The starting design is an antibody Fv modelled against a mostly helical face of a HEPN domain-containing protein from Chloroflexota.

Target: MNSRHTWQQEYQSEIEHAELARLNGNAGMARVCARRAAGIVIGEYLARHGYSKLTHSAYDRIALFNRLPEVDQGLKIIAQHFLLKVNKNHEFAQDLDLIKDAQILKKTLLTNEN

Starting Fv: VH: QVQLQQPGTDLVKPGASVKLSCKASGYTFTGLAMHWVKQRPGQGLEWIGNIFPEYGLTNQNEKFKNKATLTVDKSSSTAYMHLSSLTSEDSAVYYCAIEYNYGSYWGQGTTLTVSS VL: DIVMTQSQKFMSTSVGDRVSVTCKASQNELSLQAWYQQKPGQSPKALIYSASKRYSGVPDRFTGSGSGTDFTLTISDVQSEDLTEYFCEQVSADSDTFGGGTKLEIK

Predicted starting complex, target first:
Amino acid sequence: MNSRHTWQQEYQSEIEHAELARLNGNAGMARVCARRAAGIVIGEYLARHGYSKLTHSAYDRIALFNRLPEVDQGLKIIAQHFLLKVNKNHEFAQDLDLIKDAQILKKTLLTNEN
Amino acid sequence: QVQLQQPGTDLVKPGASVKLSCKASGYTFTGLAMHWVKQRPGQGLEWIGNIFPEYGLTNQNEKFKNKATLTVDKSSSTAYMHLSSLTSEDSAVYYCAIEYNYGSYWGQGTTLTVSS
Amino acid sequence: DIVMTQSQKFMSTSVGDRVSVTCKASQNELSLQAWYQQKPGQSPKALIYSASKRYSGVPDRFTGSGSGTDFTLTISDVQSEDLTEYFCEQVSADSDTFGGGTKLEIK
Repeated sequence: MNSRHTWQQEYQSEIEHAELARLNGNAGMARVCARRAAGIVIGEYLARHGYSKLTHSAYDRIALFNRLPEVDQGLKIIAQHFLLKVNKNHEFAQDLDLIKDAQILKKTLLTNEN
Repeated sequence: QVQLQQPGTDLVKPGASVKLSCKASGYTFTGLAMHWVKQRPGQGLEWIGNIFPEYGLTNQNEKFKNKATLTVDKSSSTAYMHLSSLTSEDSAVYYCAIEYNYGSYWGQGTTLTVSS
Repeated sequence: DIVMTQSQKFMSTSVGDRVSVTCKASQNELSLQAWYQQKPGQSPKALIYSASKRYSGVPDRFTGSGSGTDFTLTISDVQSEDLTEYFCEQVSADSDTFGGGTKLEIK
């Protein structure tokens, strides 16, 4: 099975689930789905750039992405949004849009893909 | 150009604490993790931990969990490492480092001497 | 934690030779592998990231290779300034581990 086609379907599904969760007022689920979407994008980026084992969580992939010397500072800040801890009410101290963040990562990292 | 400025030496007594500094310039300080590395005389490199300055996220080598505390001052673009309960085992060169634009940039290191 | 092993602490070579420094990780996991050079009295200088990619400004006589748990730094056409110490590193999501180092000495 071609992994590029599989990741696109999984990414889109997680974005759609994140959007639905947000519309239904479920901020926690929206964040979980957005992080999964970001992890799918970063996982595909890592695979294309020769990183060999992708068995880790979305969190680990995003954390490792922040260690890449070729990645722009702006993208590293966006990726860090997915690593932040939330309080007991599942809220950040800042107003972050993780769905938009995931879409920016996909657009920037995988633009010339198909 | 990227620069990481560290004091060259520090002399402290056993049992004291010290706060080592690393002042960054030439890049957006909050955009990159700052790493700290220990090297004892004639020994290899030992990673202490890192800090992501924008949000204060840290990762730390378990060996140093109760020895080192990493902080930043975003307004001065300065990273700090606080070392507590100093012993002769803490005598070493301490480096700060970042990775930026296909490069790796290291401070000159601070030589810490713990001596009675 | 990952342990990075450089089994040879010292290696003898000559200017103009081709030499390979090896490094073995204790586990195969999602991580970045790197190589550093350190001359006496100086800060480490990064050579290789992601197992095989050269940092900017690193001469092309330095080549990284390997995957999984076995990694190699190859220096072709060794220069006198290359007769110094080399460290491997494994970078995971939340930690870094350095190897013990390999010193290249004149034969």

Every structure and binding outcome here comes from a prediction model, with nothing measured. Numbering is sequential along each chain. Antibody residues carry VH or VL, and all others are the target's.

Target R67 sits among VH H35, VL V91 and VL D96, forming a salt bridge with the last. The CDR-H3 backbone hydrogen-bonds to that of P69. CDR-H1 meets Q73 and K76, CDR-H2 covers the stretch around Q80, and CDR-L1 rests on L64.

## Design 1

VH L32F + VL D96P is predicted to bind far worse than the start. VH L32 lay against Q73 and K76, and VL D96 paired with R67. Proline removes that charge and restricts the backbone, but the variant yields no reliable pose, so the cause stays open.

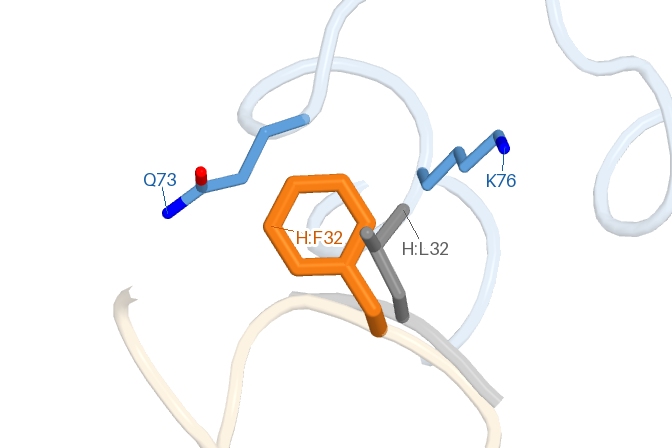
VH L32F beside Q73 and K76, with the old side chain gray, the new one orange and target residues blue. Each close-up shows one of several predicted models, with close polar atoms joined by dashes; the text follows the consensus of the predictions, so the two can differ.

## Design 2

With the framework swap VL Y49L, predicted affinity falls. Leucine keeps the tyrosine's contact with P69 and adds Y51, but hydrogen bonds from VL S50 to Y51 and from the VL L30 backbone to H56 disappear. The ring may help seat the nearby loops.

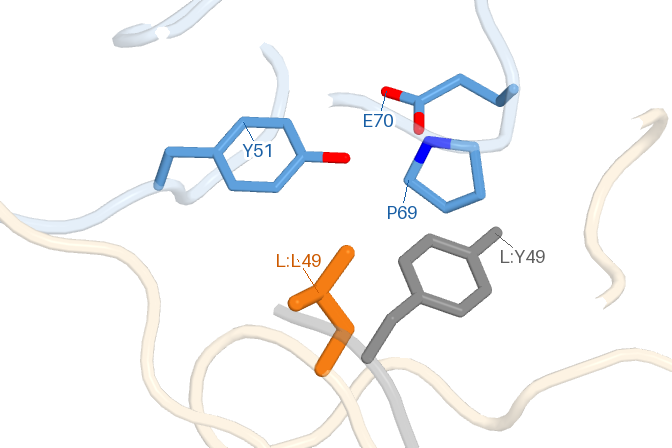
VL Y49L with target Y51, P69 and E70.

## Design 3

VH L57N + VL L30F is predicted to boost binding and becomes the incumbent, the base for further swaps. VL F30 keeps L64 and trades K53 and H56 for L54, D60 and R61. VH N57 keeps L84 but releases L83. The larger ring plausibly covers its patch better, though either swap could be responsible.

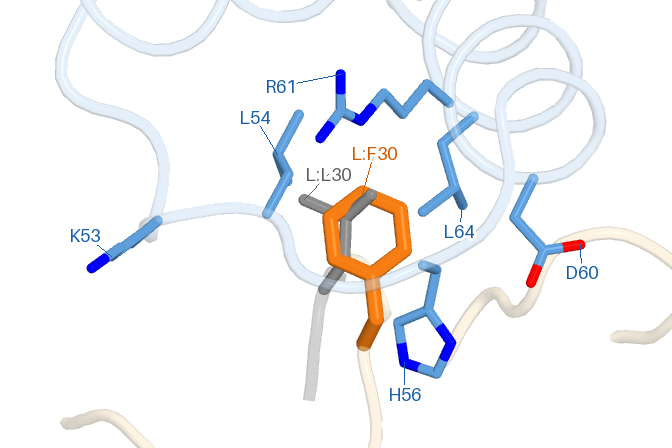
VL L30F among target K53, L54, H56, D60, R61 and L64.

## Design 4

VL F30M + VL S92W scores about level with the incumbent, which stays. Methionine holds L54 and L64, exchanging D60 and R61 for T55. Tryptophan only grazes L64, as serine did, so its bulk appears to go unused.

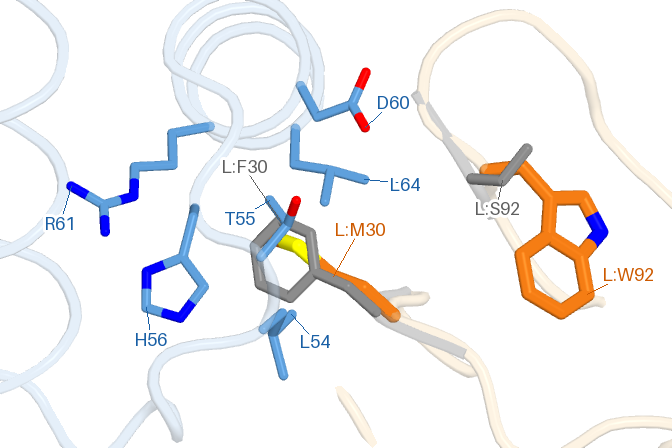
VL F30M + VL S92W near target L54, T55, D60, R61 and L64.

## Design 5

Predicted affinity rises with VH A33Y + VL D94E, and both are carried forward. Neither old residue made a lasting contact. VH Y33 now lies against R67 and hydrogen-bonds to Q80, while VL E94 reaches Y59. VH H35 also recovers a hydrogen bond to R67. Both longer side chains seem to close gaps, so the credit cannot be divided.

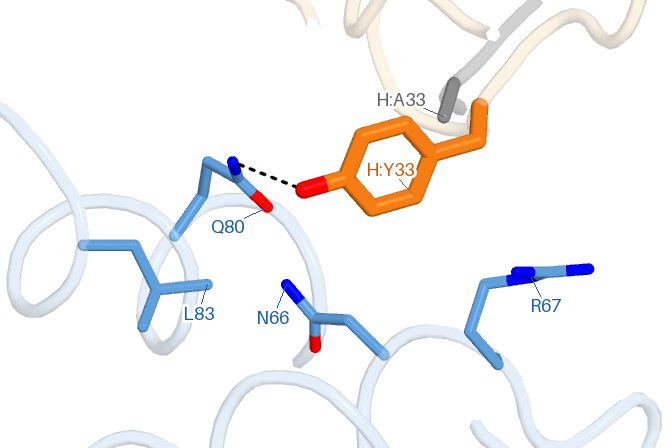
VH A33Y with target N66, R67, Q80 and L83.

## Design 6

VL F30Y + VL A93L scores below the incumbent. Tyrosine hydrogen-bonds to the L54 backbone but loses the phenylalanine's contacts with K53, D60 and L64. Leucine spreads from D60 onto Y59 and A63. The new contacts may not repay moving the ring off hydrophobic L64, or leucine may crowd the helix.

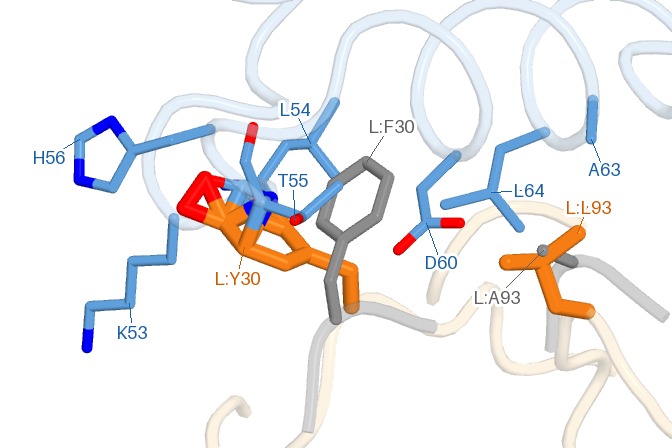
VL F30Y + VL A93L near target K53, L54, T55, D60, A63 and L64.

## Design 7

VH Y33F + VL K53N is predicted to diminish binding. Lacking the hydroxyl, VH F33 touches Q80 without a hydrogen bond and leaves R67. VL N53 loses the lysine's hydrogen bonds to Y51 and the H49 backbone, probably because it is too short. Either loss could explain the drop.

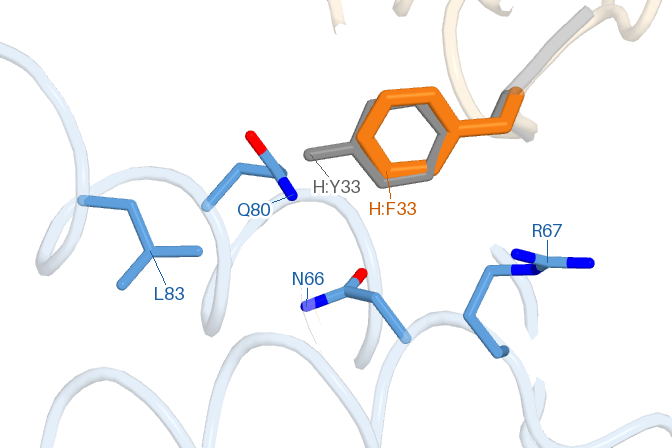
VH Y33F with target N66, R67, Q80 and L83.

## Design 8

For VL V91S + VL S92Y, predicted affinity is far lower. Serine replaces the valine's packing against R67 with a hydrogen bond, while tyrosine merely brushes the target. R67 loses its hydrogen bond to VH H35 and a salt bridge to VH E99, suggesting that the pair disturbs how the arginine is held.

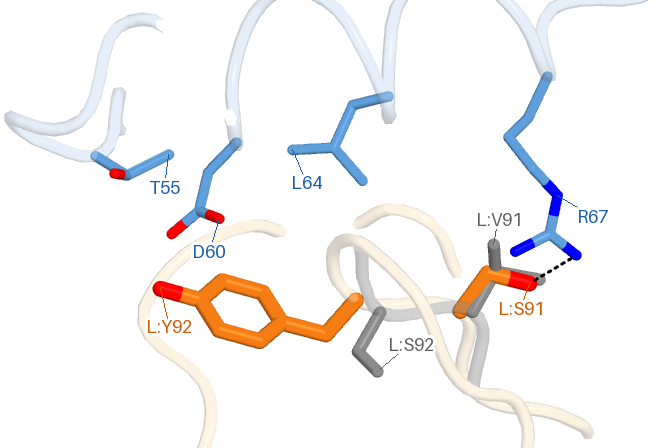
VL V91S + VL S92Y with target T55, D60, L64 and R67.

## Design 9

VH F52D + VL A93H scores far below the incumbent. VH F52 covered I77 and Q80, and VL A93 sat against D60. With no dependable pose for the variant, lost aromatic packing and crowding by histidine are only possible explanations.

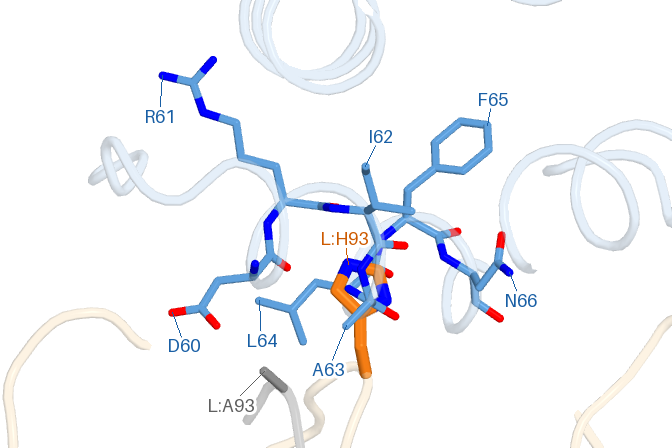
VL A93H laid onto the earlier design's pose, beside target residues D60 through N66.

## Design 10

VH L32D is predicted to bind better and becomes the incumbent. Leucine simply leaned on Q73 and K76, whereas aspartate hydrogen-bonds to Q73 and forms a salt bridge with K76. Nearby, VH T28 gains a hydrogen bond to Q73 and VH F52 reaches K76. This lone swap earns the credit, probably because a carboxylate complements an amide and a positive charge.

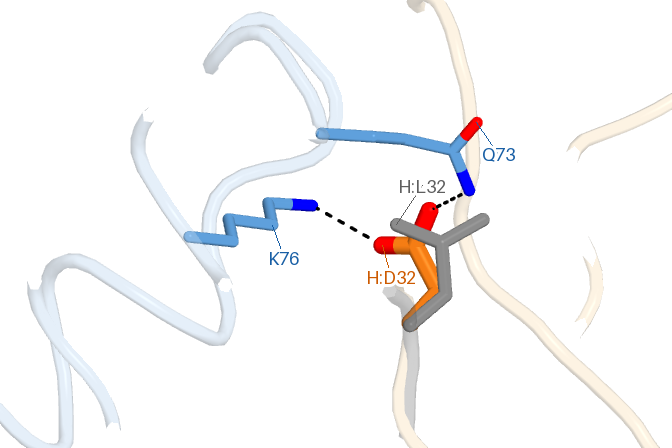
VH L32D beside target Q73 and K76.

## Design 11

VL S92N leaves predicted affinity about the same and is not kept. Asparagine skims L64 just as serine does. Elsewhere, VH Y55 loses touch with Q94 at no evident cost.

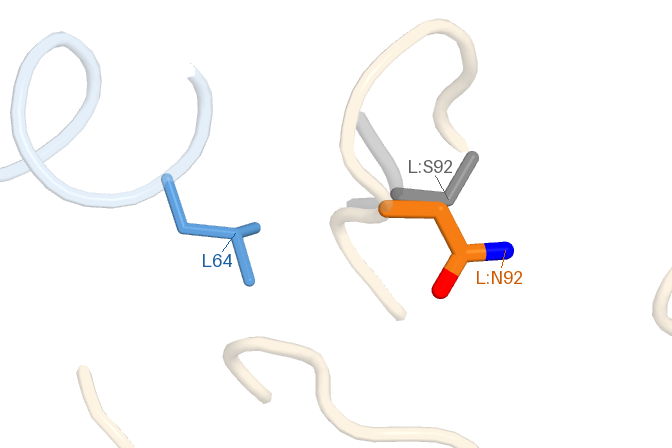
VL S92N beside target L64.

## Design 12

Predicted affinity falls steeply with VH F52L + VL L32E. VH L52 retains Q80 but loses the ring's contacts with K76 and I77. VL E32 meets Y51, L64 and L68 as leucine did, but a charge among these largely nonpolar groups is likely costly to strip of water. R67 also loses its packing with VH Y33 and hydrogen bond to VH H35. Both swaps may contribute.

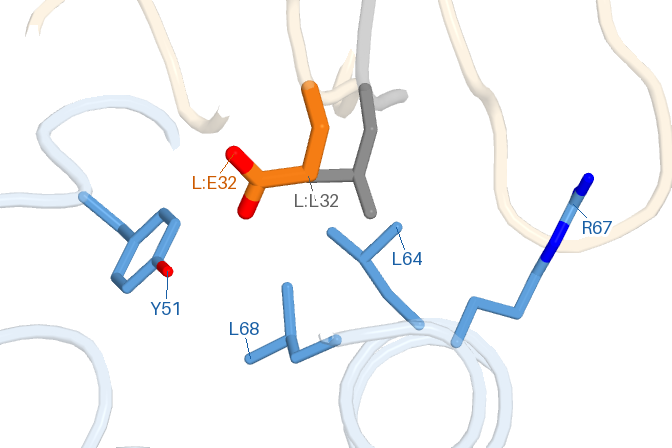
VL L32E among target Y51, L64, R67 and L68.

## Design 13

VL Y55G + VL S92T is predicted to bind about as well as the incumbent, which stands. Glycine gives up the tyrosine's contact with P69, and threonine, like serine, hardly reaches L64. That tyrosine contact looks dispensable, perhaps because VL Y49 and CDR-H3 still hold P69.

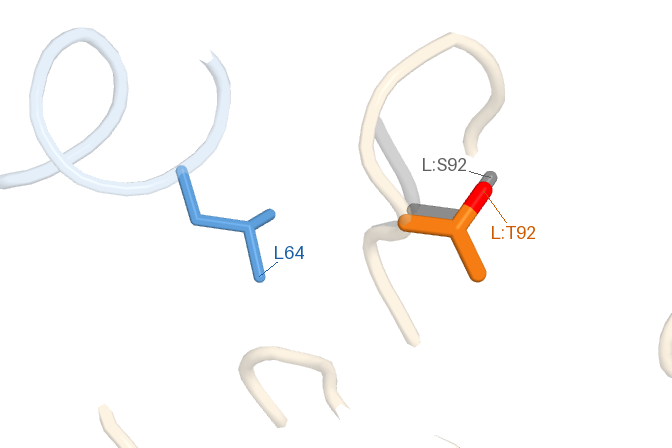
VL S92T beside target L64.

## Design 14

VH Y55E + VH Y100N is predicted to diminish binding sharply. Glutamate keeps Q80 and L84 but loses I77, Q94 and the hydrogen-bonded H81. VH N100 makes only glancing contact where tyrosine rested on Q73, and VH Y102 loses its backbone hydrogen bond to P69. Removing both rings appears to loosen CDR-H2 and CDR-H3 together.

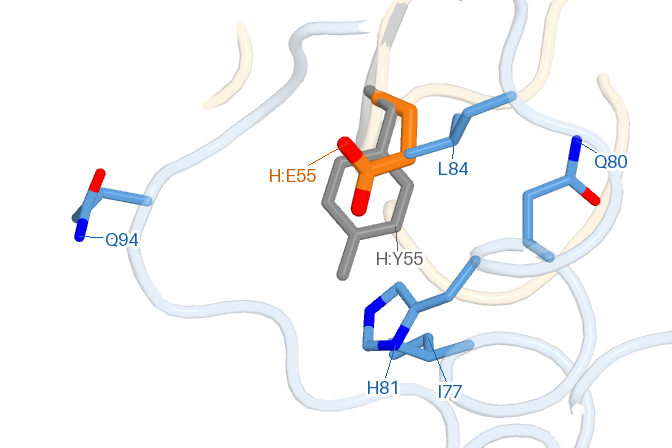
VH Y55E with target I77, Q80, H81, L84 and Q94.

## Design 15

With VL S31R, predicted affinity is essentially unchanged, and the incumbent stays. Serine was at the fringe of L64, and arginine finds no steady partner, so its charge seems to add nothing.

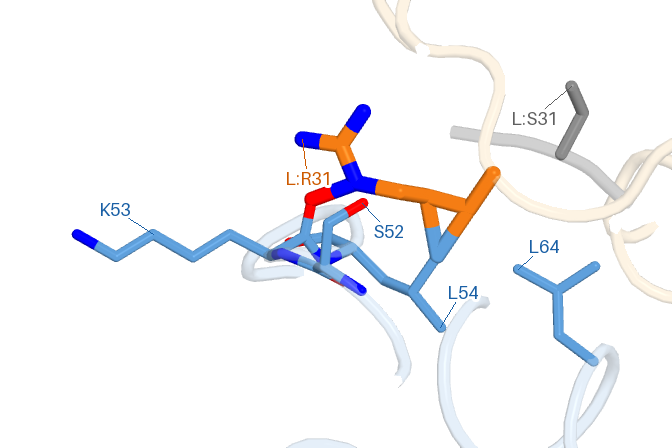
VL S31R near target S52, K53, L54 and L64.

## What the target wants

Design 10 is the overall best and is predicted to bind far better than the start. It carries VH L32D + VH A33Y + VH L57N + VL L30F + VL D94E, and its interface is modelled with confidence.

Final Fv: VH: QVQLQQPGTDLVKPGASVKLSCKASGYTFTGDYMHWVKQRPGQGLEWIGNIFPEYGNTNQNEKFKNKATLTVDKSSSTAYMHLSSLTSEDSAVYYCAIEYNYGSYWGQGTTLTVSS VL: DIVMTQSQKFMSTSVGDRVSVTCKASQNEFSLQAWYQQKPGQSPKALIYSASKRYSGVPDRFTGSGSGTDFTLTISDVQSEDLTEYFCEQVSAESDTFGGGTKLEIK

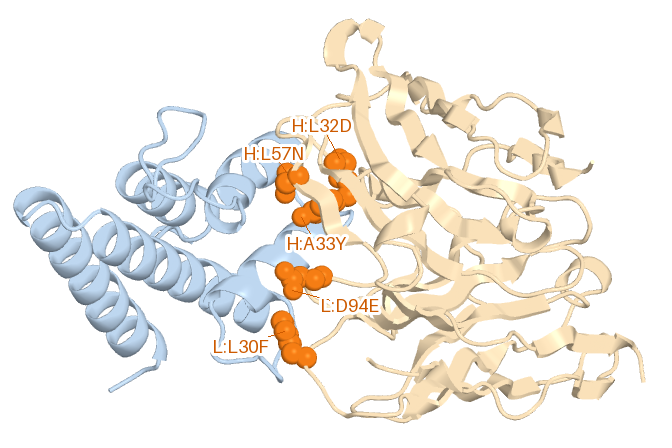
The final complex, with the target pale blue, the binder pale orange and side chains changed from the start as orange spheres.

The predictions favor enclosing R67 with acids at VH E99 and VL D96, a hydrogen bond from VH H35, and packing from VH Y33 and VL V91, while the CDR-H3 backbone holds P69. The clearest single-swap preferences are aspartate at VH 32, facing Q73 and K76, and tyrosine at VL 49, each over leucine.

The paired swaps point, less directly, to aromatic rings at VH 33, 52, 55 and 100, along the helical face around Q73 and Q80. Around L64, they favor nonpolar side chains: phenylalanine or methionine at VL 30 and leucine at VL 32. They also suggest keeping VL 93 small and VL 94 long enough to reach Y59.

VL 31, 55 and 92 look tolerant but offer no predicted gain. The predictions argue against removing the VH rings, putting a charge against Y51, L64 and L68, or accepting a new hydrogen bond at the expense of the network around R67.